The target is an SRPBCC family protein from Bacillaceae.

Target sequence: MIRSKNVREIECYTFENEIEADIQLVFECLNDDEHVLKWNSLIIENISEVPKDEIKVGSTYISRQKFEKKVFEAKATYTKYTPPYKVAVETDTKEGISRTEYTLKEFDEGTILQVRVTLLPSNWYYKILTNLMKWSFKFIYDDQFKSFIDYVYDVQYERDVRG

Starting minibinder: DLEELIEVLREMAELRKELERTASERDKEDERIKERYKGDPAKQARASARYRKTGAKDYQRDLKLLKKLMRRLSDVMDRIVQSLLRQQQ

The two are predicted to dock like this:
Amino acid sequence: MIRSKNVREIECYTFENEIEADIQLVFECLNDDEHVLKWNSLIIENISEVPKDEIKVGSTYISRQKFEKKVFEAKATYTKYTPPYKVAVETDTKEGISRTEYTLKEFDEGTILQVRVTLLPSNWYYKILTNLMKWSFKFIYDDQFKSFIDYVYDVQYERDVRG
Amino acid sequence: DLEELIEVLREMAELRKELERTASERDKEDERIKERYKGDPAKQARASARYRKTGAKDYQRDLKLLKKLMRRLSDVMDRIVQSLLRQQQ
């Protein structure tokens, strides 16, 4: 395995957890906007001009998000898309290029979810600031992904009860 | 303003210590919930969500403060960058 050392890119968050649910369900909950809007408290809406079955690397969508009473929009571009195993998106922000990568792996008892968030800082002062403050993303994202796992189990339960 | 930036960073550093403590308490309860409902993901999810909403109040208070400080930090940085751009004109 070749490890790429990109000293410009800052690793802001990583997460790994085992989910006792089928990989197709986990991927659906992660990637389907009807689900995403229910578990991800930061997203107001995602607006895509491409139907779900036409998503590919290079496809874009607009994400409208709310953080502490401020609304902002970000254009997201898919950089990896191999359902149900891998999805990566990037956005251009004032702080730099933010990349989020989800990797799903099957195992005997369910699905392993891996999340990696990085920032390629736009300048030296955002580079310094991000390195100083990247610890804060752990608390924000841990809360979101713990909520995601709970949501997956709720959907799984609802499907089992209804048939 | 540079003074406000330094103040926000100091407040965040102090909050980090409190967050690490309250997150550890939350993680211990999450482990207890996982053991209590071993083999039952639906009950684990319901108990975990209930605990986050009603039982982890110290952590949720700290997390809410962190979000406010992160927003304040973002605002301060925006002002500093705009000031620097005006000086180049």

Every structure and outcome here is a computed prediction, with no input from binding measurements.

Step 1 makes the substitutions M12F, R16V, P41A and Y59W. In the binder's first helix, M12 and R16 rest on target M133 and W135. P41, in the second, meets target E20 and Y153, and Y59, in the third, hydrogen-bonds to the backbone of target F139. The variant ranks far worse than the starting design. F12 only grazes S136, V16 loses W135, A41 loses E20, and W59 lies against F139 without the hydrogen bond. These losses may add up.

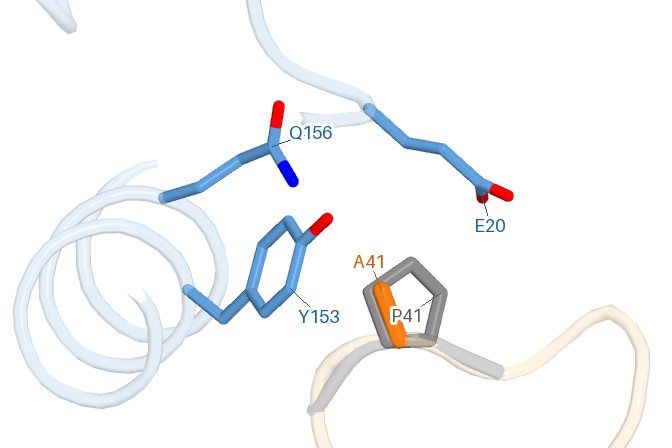
P41A near target E20, Y153 and Q156, with the old side chain gray, the new one orange and the target blue. Throughout, dashed lines are the polar contacts of just the one model drawn; the text goes by what most predictions agree on, which may be fewer bonds.

Step 2 tries P41L and R71L on the starting design. P41 touches target E20 and Y153, while R71, in the third helix, lies by target E68 and the like-charged K70. This pair scores above the start and becomes the parent sequence. L41 keeps proline's partners, and L71 settles against target F67 and K70. Trading charge repulsion for nonpolar contact is a plausible reason, though neither substitution is tested alone.

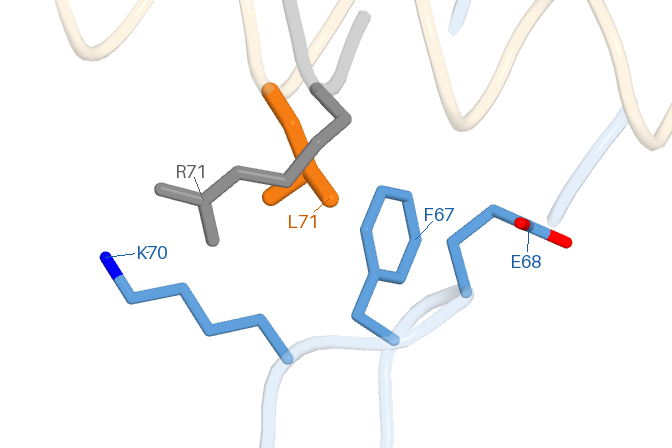
R71L beside target F67, E68 and K70.

Step 3 combines R26K, L41K, S48Y and L71F. Binder R26 sits near target K146, L41 against E20 and Y153, S48 hydrogen-bonds to D150, and L71 contacts F67 and K70. The ranking hardly moves, so the parent stays. K26 still faces a like charge, K41 keeps the same neighbors, Y48 leans on D150, and F71 touches target F67 and F72. The contacts seem mostly exchanged for equivalents.

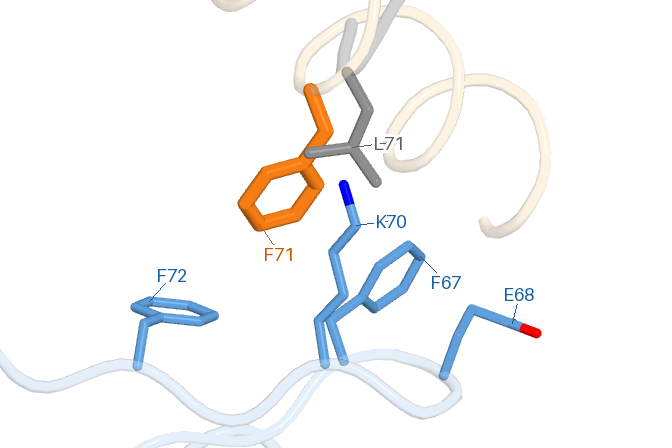
L71F with target F67, E68, K70 and F72.

In step 4 the substitutions are A45N, A49H, L66V and D78W. Binder A45 touches target D150 and Y153, A49 skims D150, L66 lies on W135, S136 and I140, and D78 meets K94. By the model, the variant is about as likely to bind as the parent, which is retained. N45 and H49 hydrogen-bond to D150 and W78 stays on K94, but the shorter V66 loses W135. Polar gains may offset lost packing.

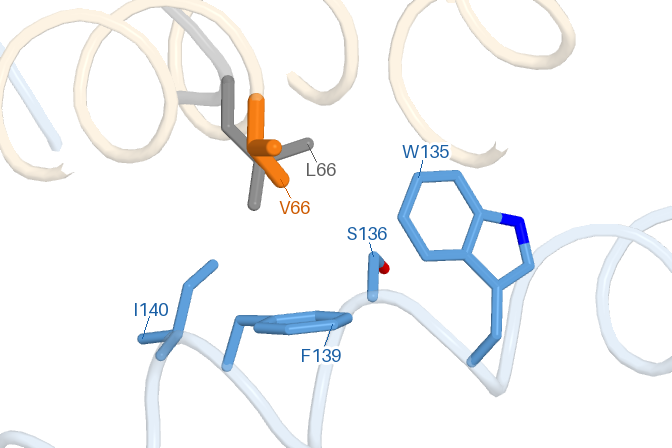
L66V against target W135, S136, F139 and I140.

Step 5 brings S48F, L71F, S74Y and L84I. In the parent, S48 and S74 hydrogen-bond to target D150 and K94, L71 touches target F67 and K70, and L84 reaches target Y125. The result ranks worse. Both serine hydrogen bonds disappear, F71 keeps only K70, and I84 loses steady contact. Y74 spreads over target E95, Y126 and L129, apparently without making up the difference.

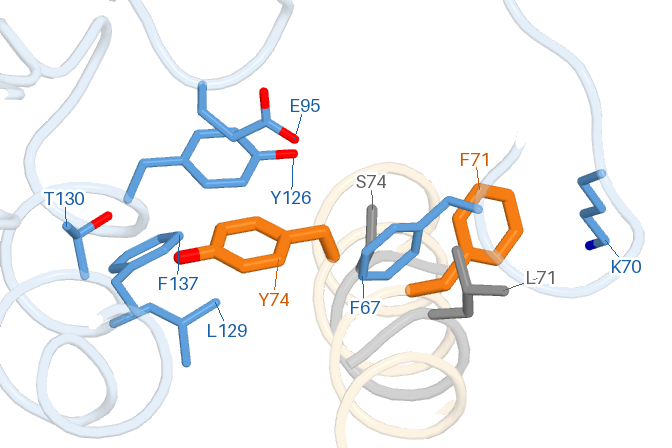
S74Y and L71F among target F67, K70, E95, Y126, L129 and F137.

Step 6 introduces A23T, S74T, M77V and D78E. A23 lies on target F139, and along the binder's third helix S74 hydrogen-bonds to target K94, M77 touches L129 and D78 contacts K94. The model finds this design more likely to bind, and all four substitutions enter the parent sequence. T23 stays on F139, T74 rests on L129, and V77 touches both Y125 and L129. E78 forms a salt bridge with K94 and a hydrogen bond to Y126. Glutamate's longer reach and the compact branched side chains may suit this patch, but their shares cannot be separated.

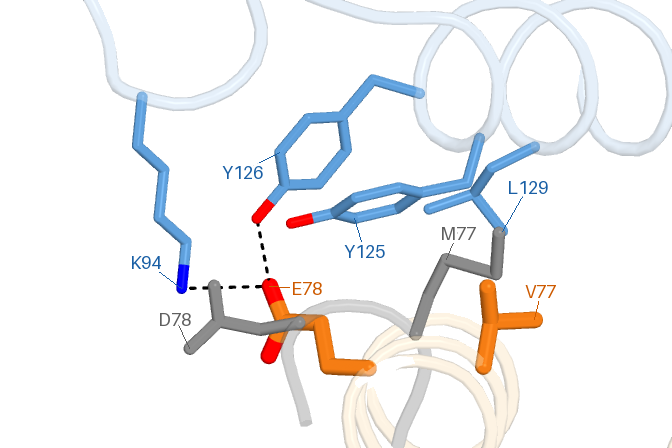
M77V and D78E facing target K94, Y125, Y126 and L129.

Step 7 tests R26E, L41K, S48R and M70F. Binder R26 neighbors target K146, L41 covers E20 and Y153, S48 brushes D150, and M70 nestles among F67, M133, S136 and F137. It scores below the parent. K41 and R48 form salt bridges with E20 and D150, but E26 finds no steady partner and F70 loses S136. The bridges from binder D30 to target K146 and binder R52 to target D143 also go, so the new charge pairs may only replace existing ones.

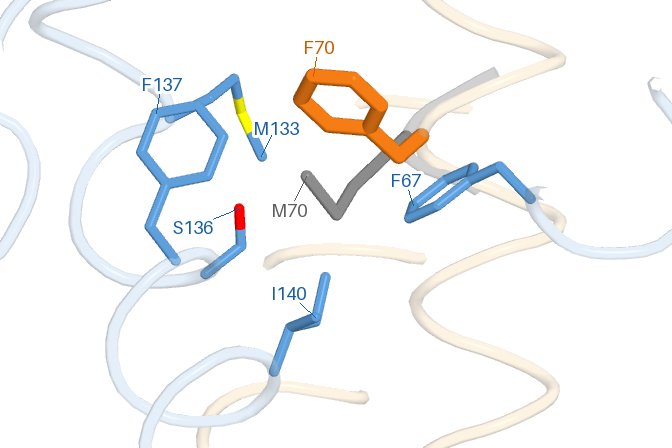
M70F amid target F67, M133, S136, F137 and I140.

Step 8 pairs A45I, where alanine touches target D150 and Y153, with T74W, where threonine touches target L129. The variant ranks worse than the parent. I45 keeps only Y153, and binder L41 loses that ring. W74 reaches target E95, Y126 and L129, as tyrosine did in step 5. Both large rings come in lower-ranked designs, hinting that bulk at 74 disturbs the fit.

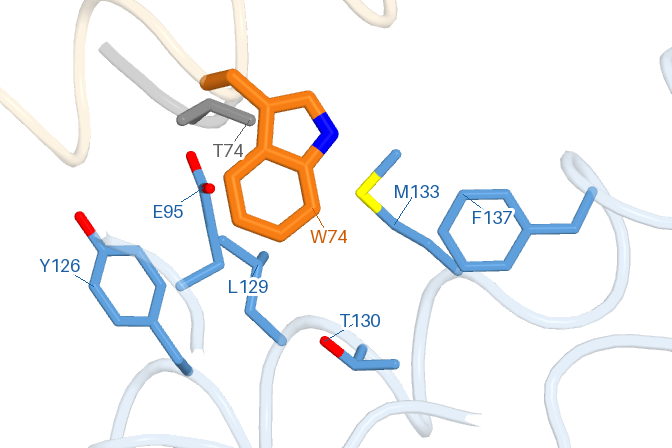
T74W near target E95, Y126, L129, M133 and F137.

Step 9 consists of S48Y, L63I, E78K and V81I. Binder S48 skims target D150, L63 contacts F139 and D143, E78 bonds with K94 and Y126, and V81 rests on W124 and Y125. This design is less likely to bind, by the model. Y48 makes only glancing contacts, I63 loses D143, I81 loses W124, and K78 has no steady partner. Placing a positive charge opposite target K94 probably contributes.

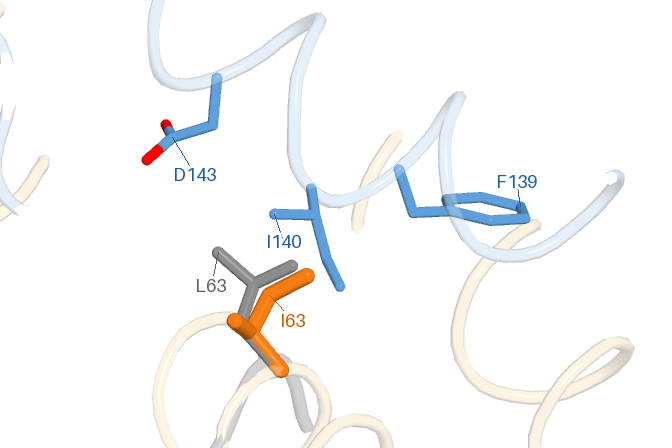
L63I beside target F139, I140 and D143.

Step 10 makes L19I, L41S, L66P and T74S. Binder L19 sits on target F139, L41 on E20 and Y153, L66 on W135, S136 and I140, and T74 on L129. The design scores far below the parent. I19 adds W135 and S41 hydrogen-bonds to E20, but P66 and S74 scarcely reach the target. Proline is the main suspect because it disrupts helical backbone hydrogen bonding, whereas valine at 66 is tolerated in step 4.

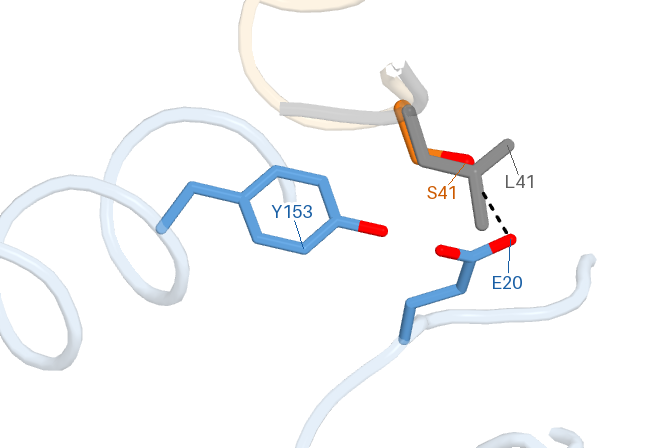
L41S by target E20 and Y153, with the old binder superimposed on the new pose.

Step 11 applies T23K and L71S, at residues that touch target F139 and target F67 and K70, respectively. The pair ranks worse. K23 gains a salt bridge with target D142 and S71 hydrogen-bonds to K70, but position 71 no longer covers F67. Binder R52 and Y59 also lose their bonds to target D143. The new polar contacts seem a poor trade for these.

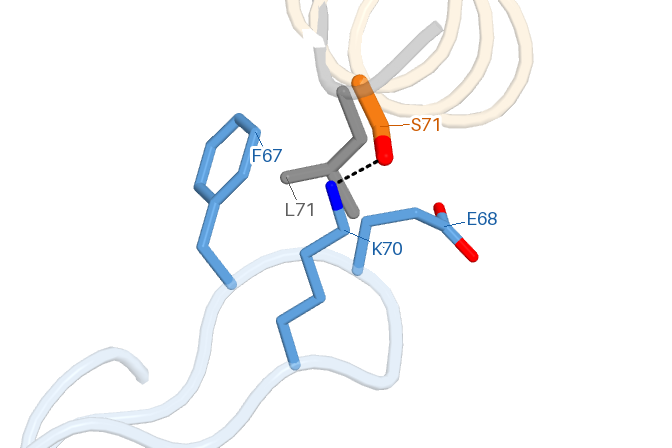
L71S next to target F67, E68 and K70.

Step 12 involves R26F, A42V, M70G and V81N. Binder R26 is beside target K146, A42 on Y157, M70 among F67, M133, S136 and F137, and V81 on W124 and Y125. By the model, binding becomes less likely. V42 keeps Y157 and N81 keeps Y125, while F26 and G70 make no steady contact. Glycine vacates a largely hydrophobic site and favors helix poorly, which could explain the drop.

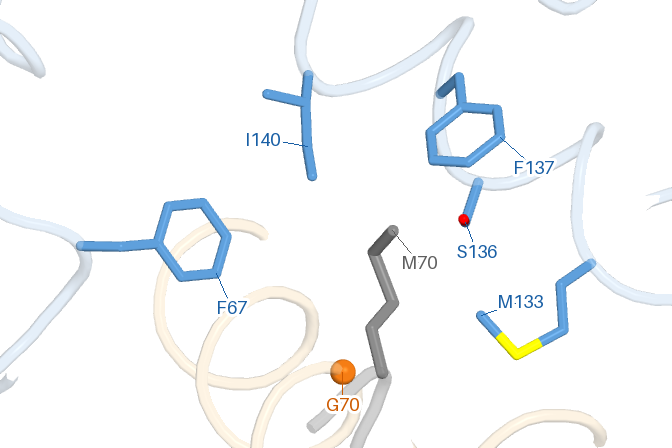
M70G with target F67, M133, S136, F137 and I140.

In step 13, R16L, L19W, D27K and K64N come together. Binder R16 and L19 lie on target W135 and F139, while D27 and K64 form salt bridges with target K146 and E68. The variant ranks far worse. L16 and W19 keep their aromatic partners, but both bridges vanish, and binder T23 loses F139. Lost charge pairing and crowding by tryptophan may both matter, though the contacts do not fully explain so large a fall.

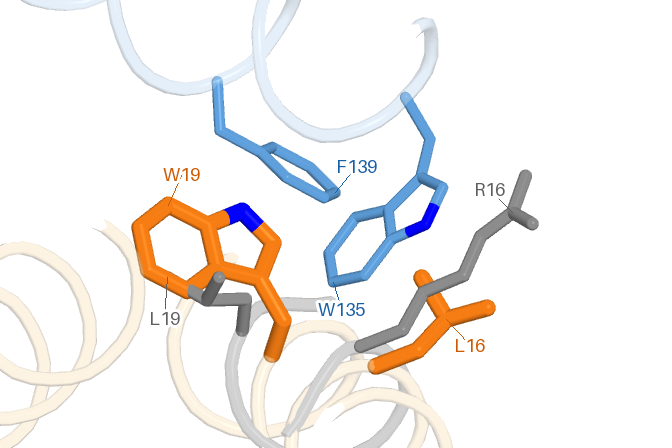
L19W and R16L against target W135 and F139.

Step 14 tries L41P and E78G. Leucine spans target E20 and Y153, and glutamate bonds with target K94 and Y126. This version scores below the parent. P41 holds only Y153 and G78 just skims Y126, while binder V77 and V81 lose target Y125 and W124, respectively. Glutamate may help seat this end of the third helix, although the proline could share the blame.

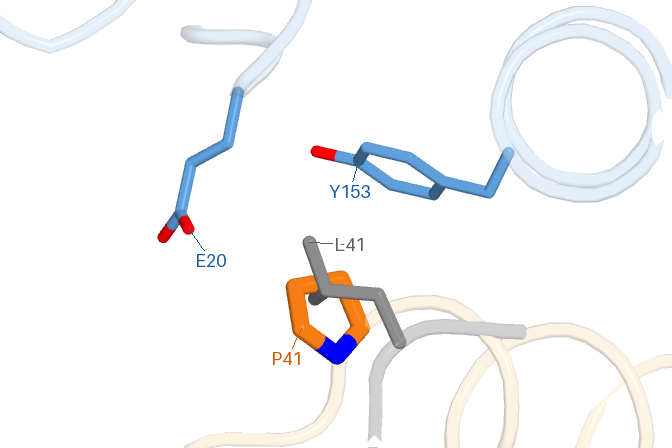
L41P near target E20 and Y153.

Step 15 changes the second helix with A45G and S48I. A45 contacts target D150 and Y153, and S48 lightly touches D150. The model rates the variant less likely to bind. Both new residues only graze D150, and binder R52 loses its contacts with target D143, K146 and S147. Glycine and a branched isoleucine may unsettle the helix that presents this arginine.

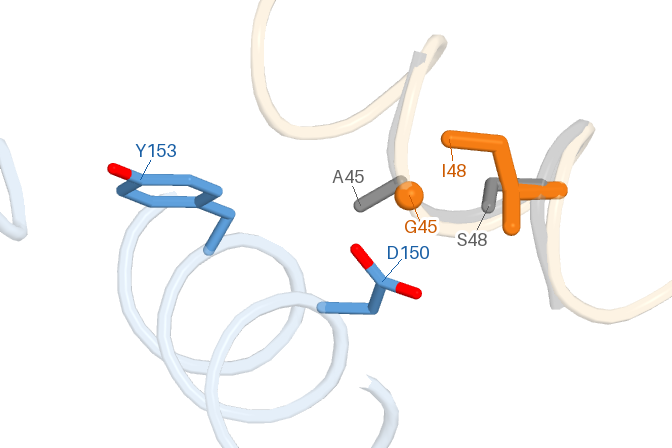
A45G and S48I opposite target D150 and Y153.

Step 16 uses R26F, next to target K146, and V81A, over target W124 and Y125. It scores level with the parent, which stays. F26 hardly reaches K146, and A81 still touches both rings. Removing the like charge brings no evident gain, perhaps because binder D30 also loses its bridge to K146. These substitutions are tolerated together, which points suspicion in step 12 away from R26F.

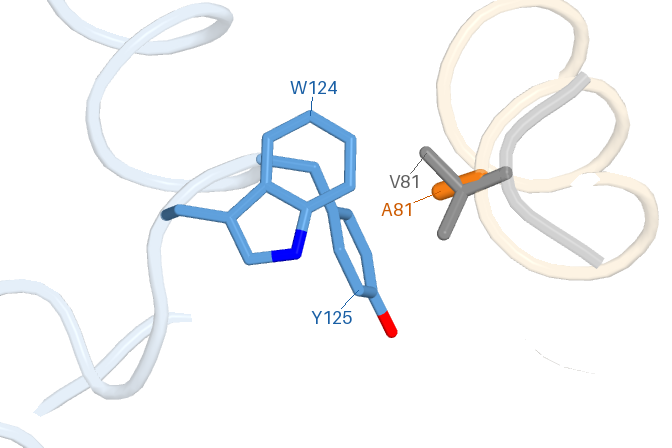
V81A beside target W124 and Y125.

Step 17 makes A42G and K67Q. Binder A42 rests on target Y157, and binder K67 runs along target F67, E68 and I140. The ranking is essentially unchanged, and the parent is kept. G42 only skims Y153 and Y157, while Q67 preserves lysine's contacts and hydrogen-bonds to the backbone of target E68. Length may count for more than charge at binder position 67.

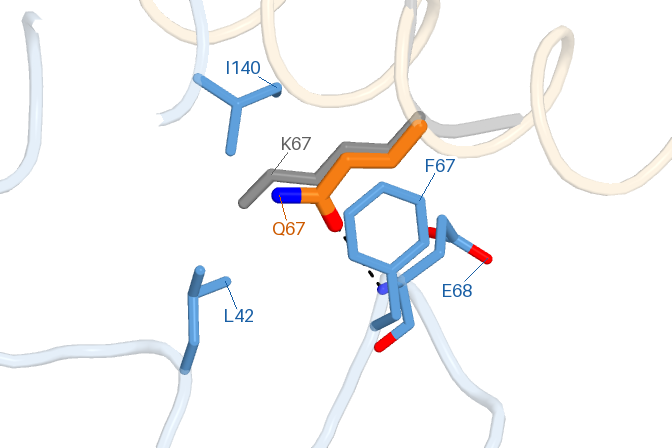
K67Q among target L42, F67, E68 and I140.

The best design overall is the one from step 6, carrying A23T, P41L, R71L, S74T, M77V and D78E. It ranks better than the start, and its interface is predicted with confidence.

Final sequence: DLEELIEVLREMAELRKELERTTSERDKEDERIKERYKGDLAKQARASARYRKTGAKDYQRDLKLLKKLMLRLTDVVERIVQSLLRQQQ

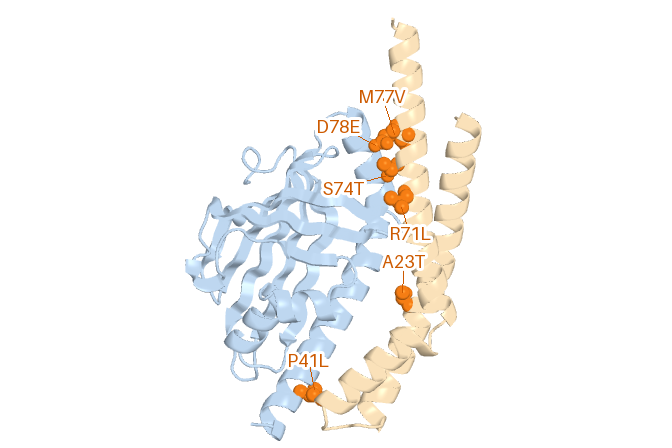
The whole final complex, with the target pale blue, the binder pale orange and side chains that differ from the start as orange spheres.

Because every step changes several residues, the lessons for individual positions are inferences. The predictions favor medium-sized nonpolar side chains over the target's hydrophobic face: binder L19 and L63 at target F139, L66 at W135 and I140, M70 between F67, M133 and F137, and L71 at F67. Binder R16 lies along target W135. Toward target W124, Y125 and L129, they favor compact residues, with T74, V77 and valine or alanine at 81. In the second helix, L41 and A45 cover target Y153.

Around that core, the favored design pairs binder E78 with target K94, D27 and D30 with K146, K64 with E68, and R52 with D143 and D150, while Y59 hydrogen-bonds to D143. Binder positions 26, 42 and 67 allow some variation. The predictions argue against proline at 66, glycine at 45, 70 or 78, large rings at 19 or 74, a positive charge at 27 or 78, and new polar contacts that cost existing packing or salt bridges.